# Mutations at the interface between a nanobody and a cupin domain

The surface covered by the nanobody combined strands and loops near the target's N terminus with a proline-rich stretch near its C terminus. It offered nonpolar side chains for packing and backbone groups for hydrogen bonding. The target was a cupin domain-containing protein from Actinomycetota.

Target sequence: MSPVVPIAARRRHETPAGVMTTLASPTLGATTRLSLWEVAMAAGASGPLHTIDSEQIWTLFEGEIAITVGERREVLRPGDTLAVAGGVGRQVQATTDARLLVCGNGDAVASVPGQPTPLGTPPWIA

Starting nanobody (VHH): QVQLVETGGGLVQPGGSLRLSCTASGFPLSLLNTTWYRQAPGKQRELVAVISSGDGKTNYTDSVRGRFTISRDNTKNMVYLQMNSLKPEDTAVYYCNVDFGNSWGQGTQVTVSS

Here is the predicted structure of the unmutated complex.
């Protein structure tokens, strides 16, 4: 069995905020800790305000996004990379069609700020 | 846009039971985590229960644990919230949503009163 995850094997989840495509995760390519996925957002799309309980790295390939992390707003252009700490609220808005890669822990747990019960691990991360 | 429809609400006495249903046309609920929320008048929307898309693991807010059960029927594309031992404080409009859902349906009213 080849350890390579070919493009055809990528796992895709369409969400109201955008299309999430898993490149590798504990359930796709048998990683032990990390997940890597692509996010595609249409111009004007916005994700929800949420937290993730562990660190993520965000790298933008195409387009432009604004990400609010805590009280800071950062604009990413192609090639920009941002590290987002665990536990901090974040919300992403695409100002253009945008494509980005995100890396984080495969067991990451998402929550809604102010809600004590977590949402669980997003299926594109798991 | 994923459009979700909640049904099954009603008026019930304390200690009674209701089963709420959540469905979506053209979208398999098994693909994303599905969450029930509730909102009482003048209060913030509260997450009540979640069921995971893959393994079907469930979690609940403390005030309903042991009384409410979330479940999924993939054949019918339905997610349910079985509510037992209902209390007046469970009175609210109940909504379902999915991961990264950015819109809300009308919800279904649950009223628990003697």
């Amino acid at each position: 069995m080849s350890p390579v995850v070919p493009i055809a094997a990528r796992r895709r989840h369409e969400t109201p905020a955008g299309v999430m495509t898993t490149l590798a995760s504990p359930t796709l390519g048998a990683t032990t800790r990390l997940s890597l996925w692509e996010v595609a957002m249409a111009a004007g799309a916005s994700g929800p305000l949420h937290t993730i309980d562990s660190e993520q790295i965000w790298t933008l390939f195409e387009g432009e996004i604004a990400i609010t992390v805590g009280e800071r707003r950062e604009v990413l252009r192609p090639g920009d990379t941002l590290a987002v700490a665990g536990g901090v609220g974040r919300q992403v808005q695409a100002t253009t069609d945008a494509r980005l890669l995100v890396c984080g822990n495969g067991d990451a747990v998402a929550s809604v700020p102010g809600q004590p019960t977590p949402l669980g691990t997003p299926p594109w991360i798991a | 846009q994923v459009q979700l429809v909640e049904t099954g609400g009603g008026l019930v006495q304390p200690g009674g039971s209701l089963r709420l249903s959540c469905t979506a046309s053209g979208f398999p609920l098994s693909l994303l985590n599905t969450t029930w929320y509730r909102q009482a008048p003048g209060k913030q929307r509260e997450l009540v229960a979640v069921i995971s898309s893959g393994d079907g693991k469930t979690n609940y807010t403390d005030s309903v644990r042991g009384r409410f059960t979330i479940s999924r029927d993939n054949t019918k594309n339905m997610v349910y919230l079985q509510m037992n031992s209902l209390k007046p404080e469970d009175t609210a409009v109940y909504y379902c949503n999915v991961d990264f859902g950015n819109s809300w349906g009308q919800g279904t009213q649950v009223t628990v009163s003697s």

All structures and effects on binding were computed, and none was tested in the laboratory. Residues are numbered sequentially along each chain, without an antibody numbering scheme.

In the starting model, binder L32 in CDR1, the first binding loop, lay against target H13. In CDR3, binder F100 met target A17, M20, P48, H50 and W124, while CDR2 and the framework engaged target Q115, T117 and L119. Each design was compared with the reference, the best design up to that point, initially the starting nanobody.

## 1. L32I

With L32I in CDR1, predicted affinity was lower. Leucine had rested on target H13, whereas isoleucine leaned on target T15. These side chains are equally large, but isoleucine branches closer to the backbone, which suggested that shape mattered here. Leucine was retained.

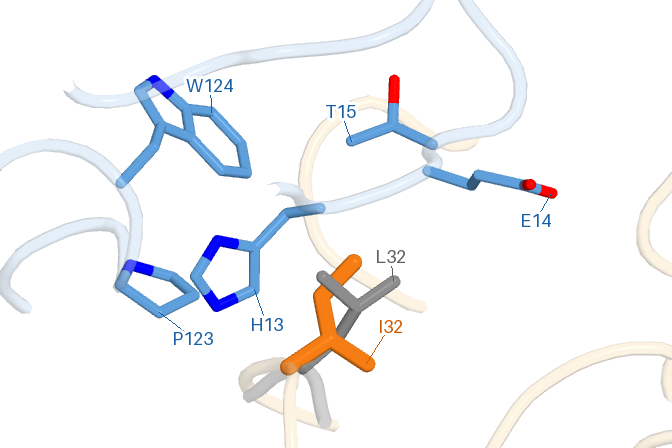
L32I beside target H13, E14, T15, P123 and W124, with the old side chain in gray, the new one in orange and target residues in blue. The close-ups each come from a single predicted structure, whose polar contacts are dashed; a bond that most other predictions lack is treated as absent in the text.

## 2. N33G

The CDR1 mutation N33G was predicted to be severely damaging and was discarded. Asparagine had formed a hydrogen bond to the backbone of target T121, and the glycine variant could not be placed reliably. Glycine has no side chain to supply that bond and also loosens a loop, so either effect may have contributed.

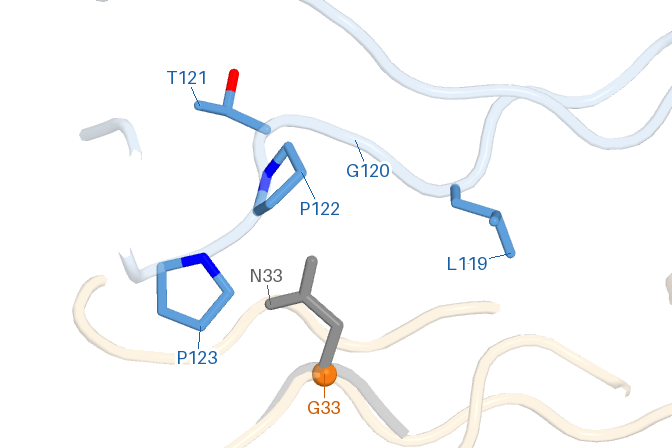
N33G, with the variant laid onto the reference pose, beside target L119 to P123.

## 3. G101N

G101N in CDR3 reduced predicted binding. Glycine had only grazed target P16. With asparagine, the nanobody adopted a different pose in which the new residue brushed target L119 and P123. The amide may have fitted poorly in the original arrangement, and the reference was kept.

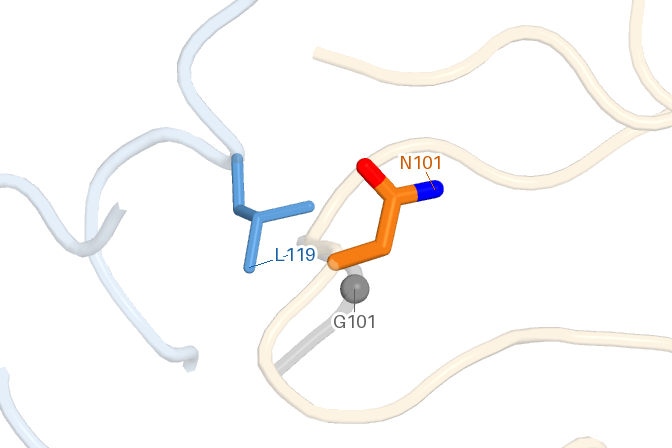
G101N near target L119, with the earlier binder laid onto the new pose.

## 4. N102Y

The design carrying N102Y, also in CDR3, scored below the reference and was dropped. Asparagine had made marginal contact with target P16 and S46. Tyrosine packed against target P48, but binder F100 lost its packing with target A17. An aromatic ring often suits a proline surface, yet here it may have disturbed the neighboring part of the loop.

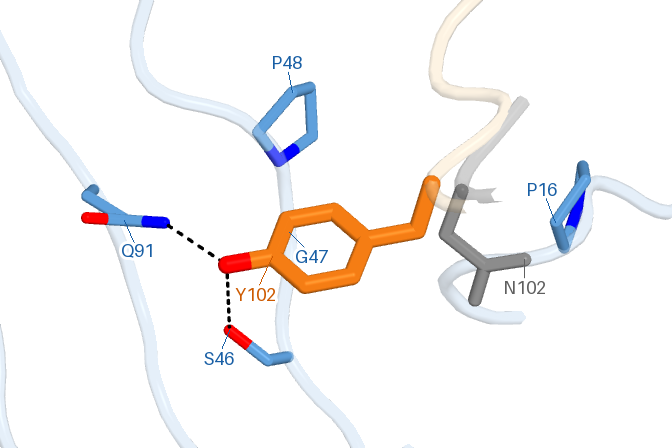
N102Y with target P16, S46, G47, P48 and Q91.

## 5. L32V

L32V was expected to reduce affinity sharply. Leucine had lain against target H13, but the valine variant had no dependable pose. Valine shares the early branch of isoleucine and is a carbon smaller, so its larger penalty suggested a need for both the reach and the shape of leucine, which was kept.

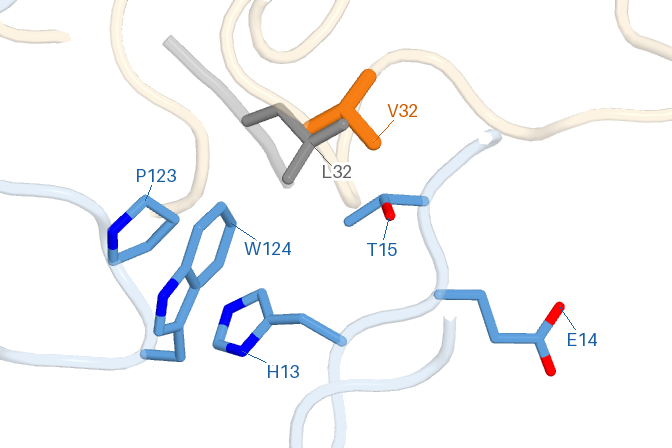
L32V with target H13, E14, T15, P123 and W124.

## 6. N102D

With N102D, predicted affinity fell, and the mutation was not adopted. Of the light contacts that asparagine had made with target P16 and S46, aspartate kept only the former. Because asparagine and aspartate are similar in size, the negative charge or the loss of a hydrogen-bond donor was a likelier cause than crowding.

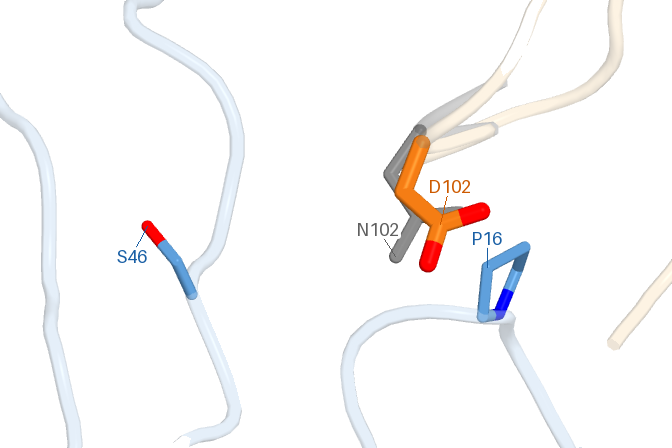
N102D beside target P16 and S46.

## 7. G101W

G101W was predicted to be damaging and was rejected. Glycine had sat at the edge of target P16, and with tryptophan the placement of the nanobody became uncertain. Together with the asparagine result, this suggested limited room at this point in CDR3.

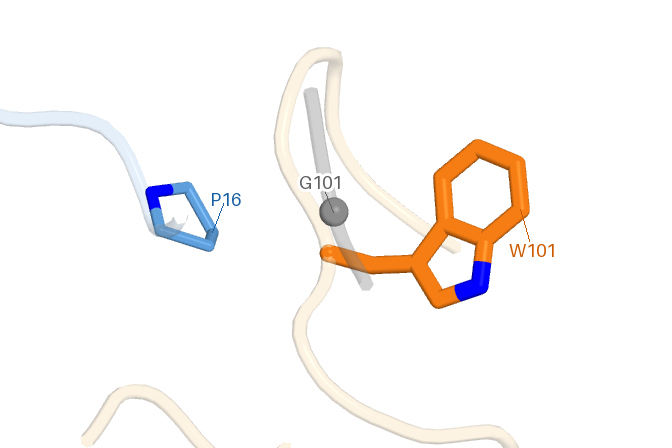
G101W near target P16, with the variant laid onto the reference pose.

## 8. L32K

The L32K design scored far below the reference. Leucine had packed against target H13, whereas lysine left the pose unresolved. Lysine has ample reach, but its charged tip may have been costly to bury. Leucine again stayed in place.

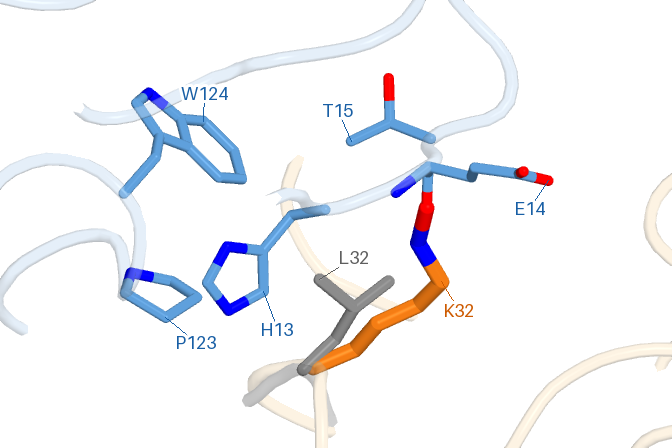
L32K with target H13, E14, T15, P123 and W124.

## 9. D99Y

The CDR3 mutation D99Y reduced predicted binding and was set aside. Aspartate had packed against target W124. Tyrosine can stack with tryptophan, but no reliable pose emerged to support such a pairing. Its ring may have been too large for the space.

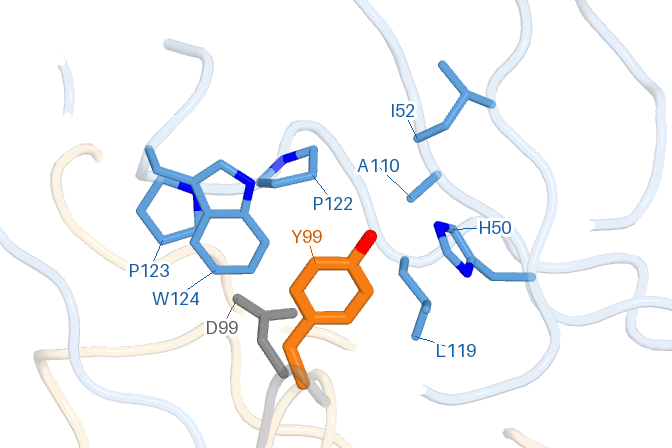
D99Y with target H50, I52, A110, L119, P122, P123 and W124.

## 10. N59T

In CDR2, N59T left predicted binding essentially unchanged. Asparagine had rested against target T117. Threonine only skimmed it, but binder T61 in the framework gained a hydrogen bond to the same residue. This may have offset the looser packing, and N59 was kept.

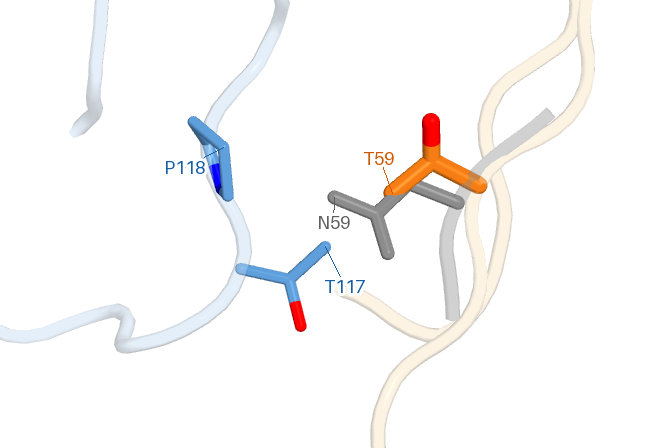
N59T beside target T117 and P118.

## 11. F27L

With F27L in CDR1, predicted affinity was higher, and this design became the reference. Both side chains made only glancing contact with target E14. In CDR3, however, binder D99 moved its packing from target W124 to P16, while binder F100 exchanged target A17 and M20 for A110 and L119. The smaller leucine may have let the loops settle differently, although its own contacts did not explain the gain.

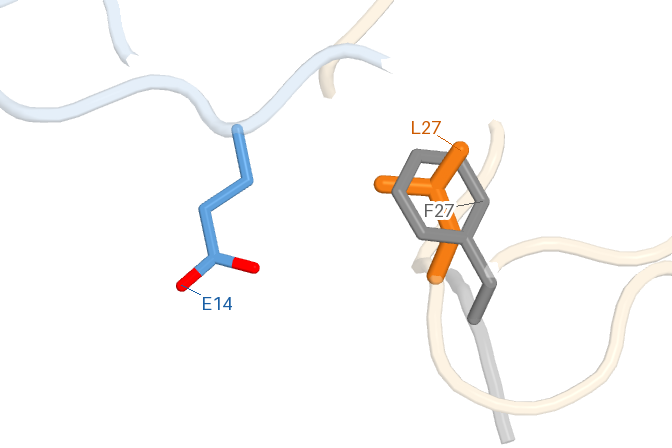
F27L beside target E14.

## 12. L31K

L31K in CDR1 was expected to enhance affinity, and it joined F27L in the reference. Lysine, like leucine, merely brushed target H13 and P123, while binder N102 gained packing against target G47. A charged residue may have suited this peripheral position, but the local contacts gave no clear explanation.

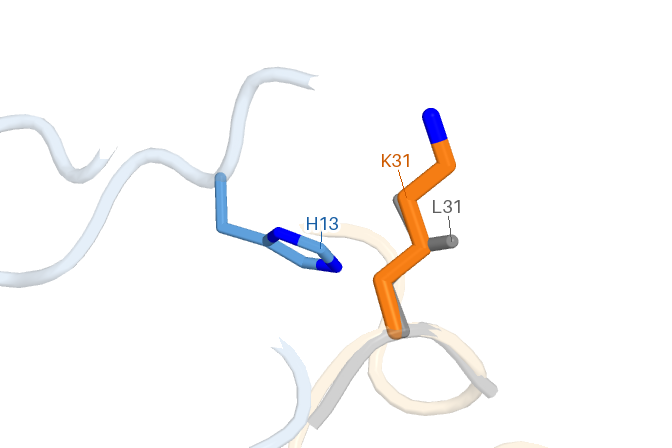
L31K beside target H13.

## 13. N102L

N102L lowered predicted affinity and was not retained. In this reference, asparagine hydrogen-bonded to the backbone of target S46 and lay against G47 and P48. Leucine met target A17 instead. Elsewhere, binder D99 returned from target P16 to W124, and binder F100 lost target A110 and L119. New packing of binder T35 against target L119 and a backbone hydrogen bond from binder Y60 to target T117 apparently did not compensate. With tyrosine and aspartate also disfavored, the position seemed to prefer a small, neutral amide.

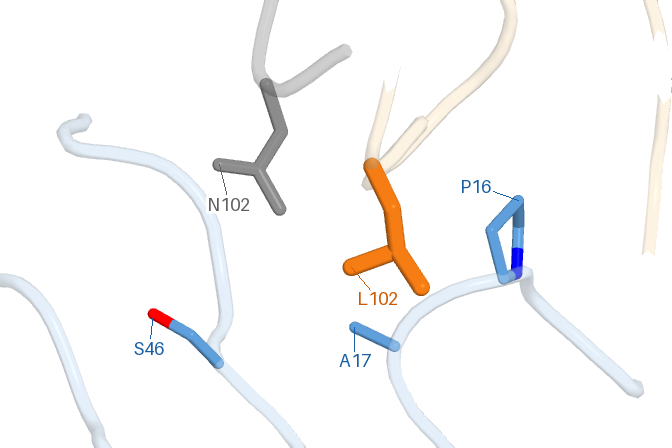
N102L near target P16, A17 and S46, with the earlier binder laid onto the new pose.

## 14. N59Y

N59Y greatly reduced predicted binding and was discarded. Asparagine had sat against target T117, and the tyrosine variant could not be positioned with confidence. Since threonine had been tolerated, the bulk of the ring was the likely difficulty.

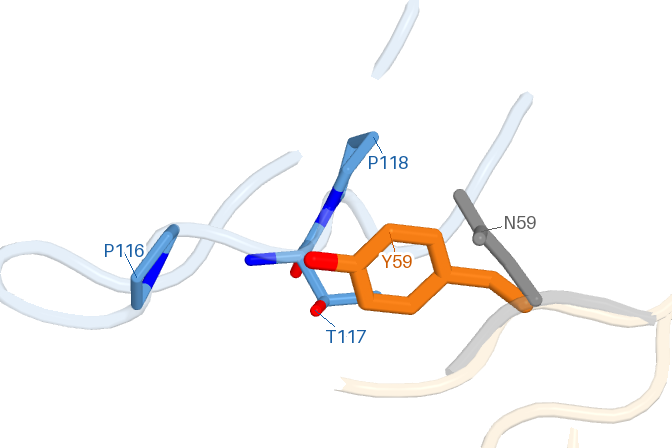
N59Y near target P116, T117 and P118, with the variant laid onto the reference pose.

## 15. S30K

S30K in CDR1 was predicted to be tolerated, scoring about level with the reference. Neither serine nor lysine made a persistent contact with the target, consistent with a position facing solvent. The mutation was not carried forward.

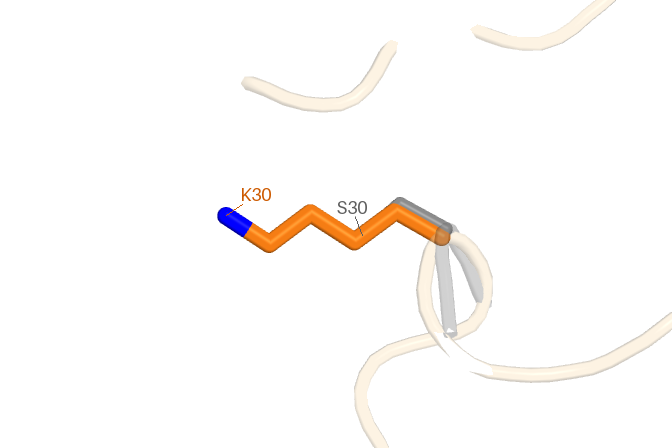
S30K, with no target residue close enough to be drawn.

## 16. T35L

With T35L in CDR1, predicted affinity was much lower, so threonine was kept. Leucine packed against target L119, which threonine had only grazed. However, binder F100 lost target L119 and A110 while gaining M20, and binder D99 lost target P16. The larger side chain may have improved its own contact at the expense of CDR3.

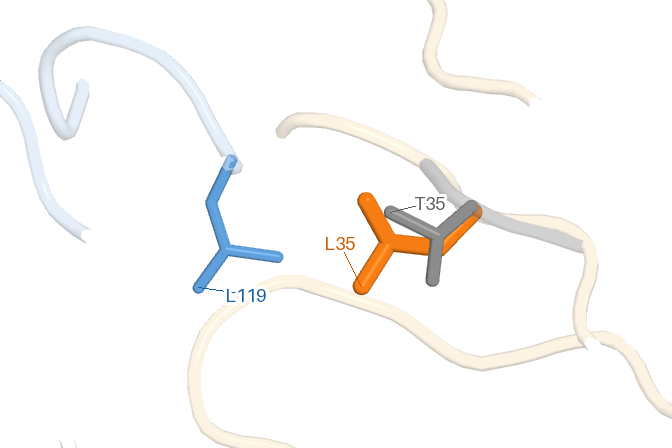
T35L beside target L119.

## 17. G101S

G101S was predicted to be advantageous and entered the reference. Glycine had no stable target contact in the preceding reference, whereas serine rested on target P16. Binder L27 gained packing with target E14 and P16, and binder L32 with target T15, although binder D99 lost target P16 and binder F100 lost target H50 and A110. Serine was apparently small enough to fit where asparagine and tryptophan had not, though those were tried before F27L and L31K.

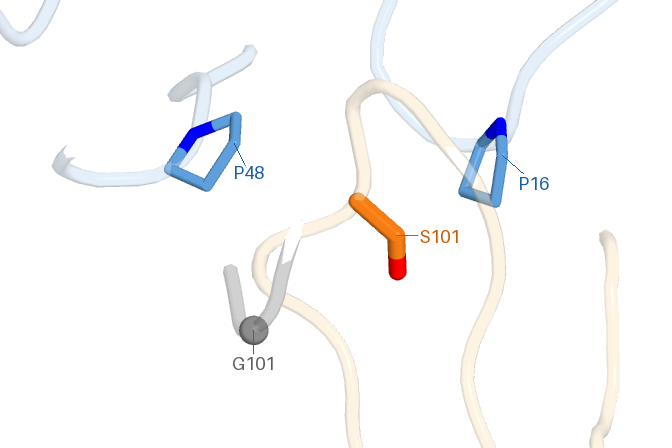
G101S near target P16 and P48, with the earlier binder laid onto the new pose.

## The final design and the target's preferences

The best design combined F27L, L31K and G101S. It scored far above the starting nanobody, and its interface was modeled with confidence.

Final sequence: QVQLVETGGGLVQPGGSLRLSCTASGLPLSKLNTTWYRQAPGKQRELVAVISSGDGKTNYTDSVRGRFTISRDNTKNMVYLQMNSLKPEDTAVYYCNVDFSNSWGQGTQVTVSS

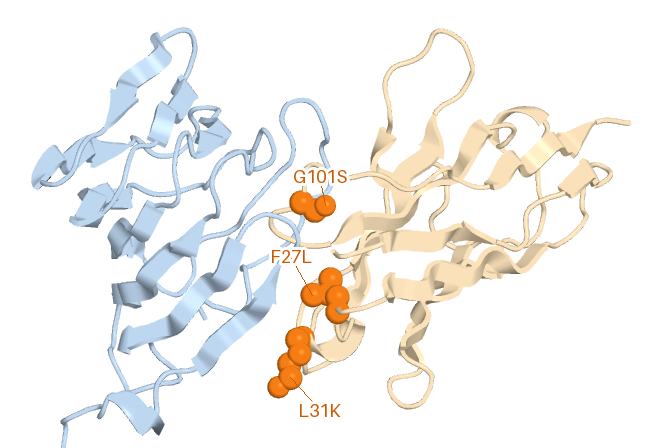
The final complex, with the target in pale blue, the binder in pale orange and the side chains changed by F27L, L31K and G101S as orange spheres.

In this model, binder F100 lay among target T15, A17, G18, M20, M41, G47, P48, V92 and W124, with backbone hydrogen bonds to T15 and A17. Binder V2, L27, V98 and S101 surrounded target P16. Binder T35, L47 and V50 covered target L119, and the backbone of binder R45, L47 and Y60 bonded to target Q115 or T117. F100 and the framework were never mutated, so their importance was inferred from contacts alone.

Around that aromatic center, the predictions favored a binder with leucine at 27 and 32, lysine at 31, hydrogen-bonding asparagines at 33 and 102, and compact side chains elsewhere: threonine at 35, asparagine or threonine at 59, aspartate at 99 and serine at 101. They disfavored early branching or lysine at 32, glycine at 33, loss of the amide at 102, and larger residues at 35, 59, 99 and 101.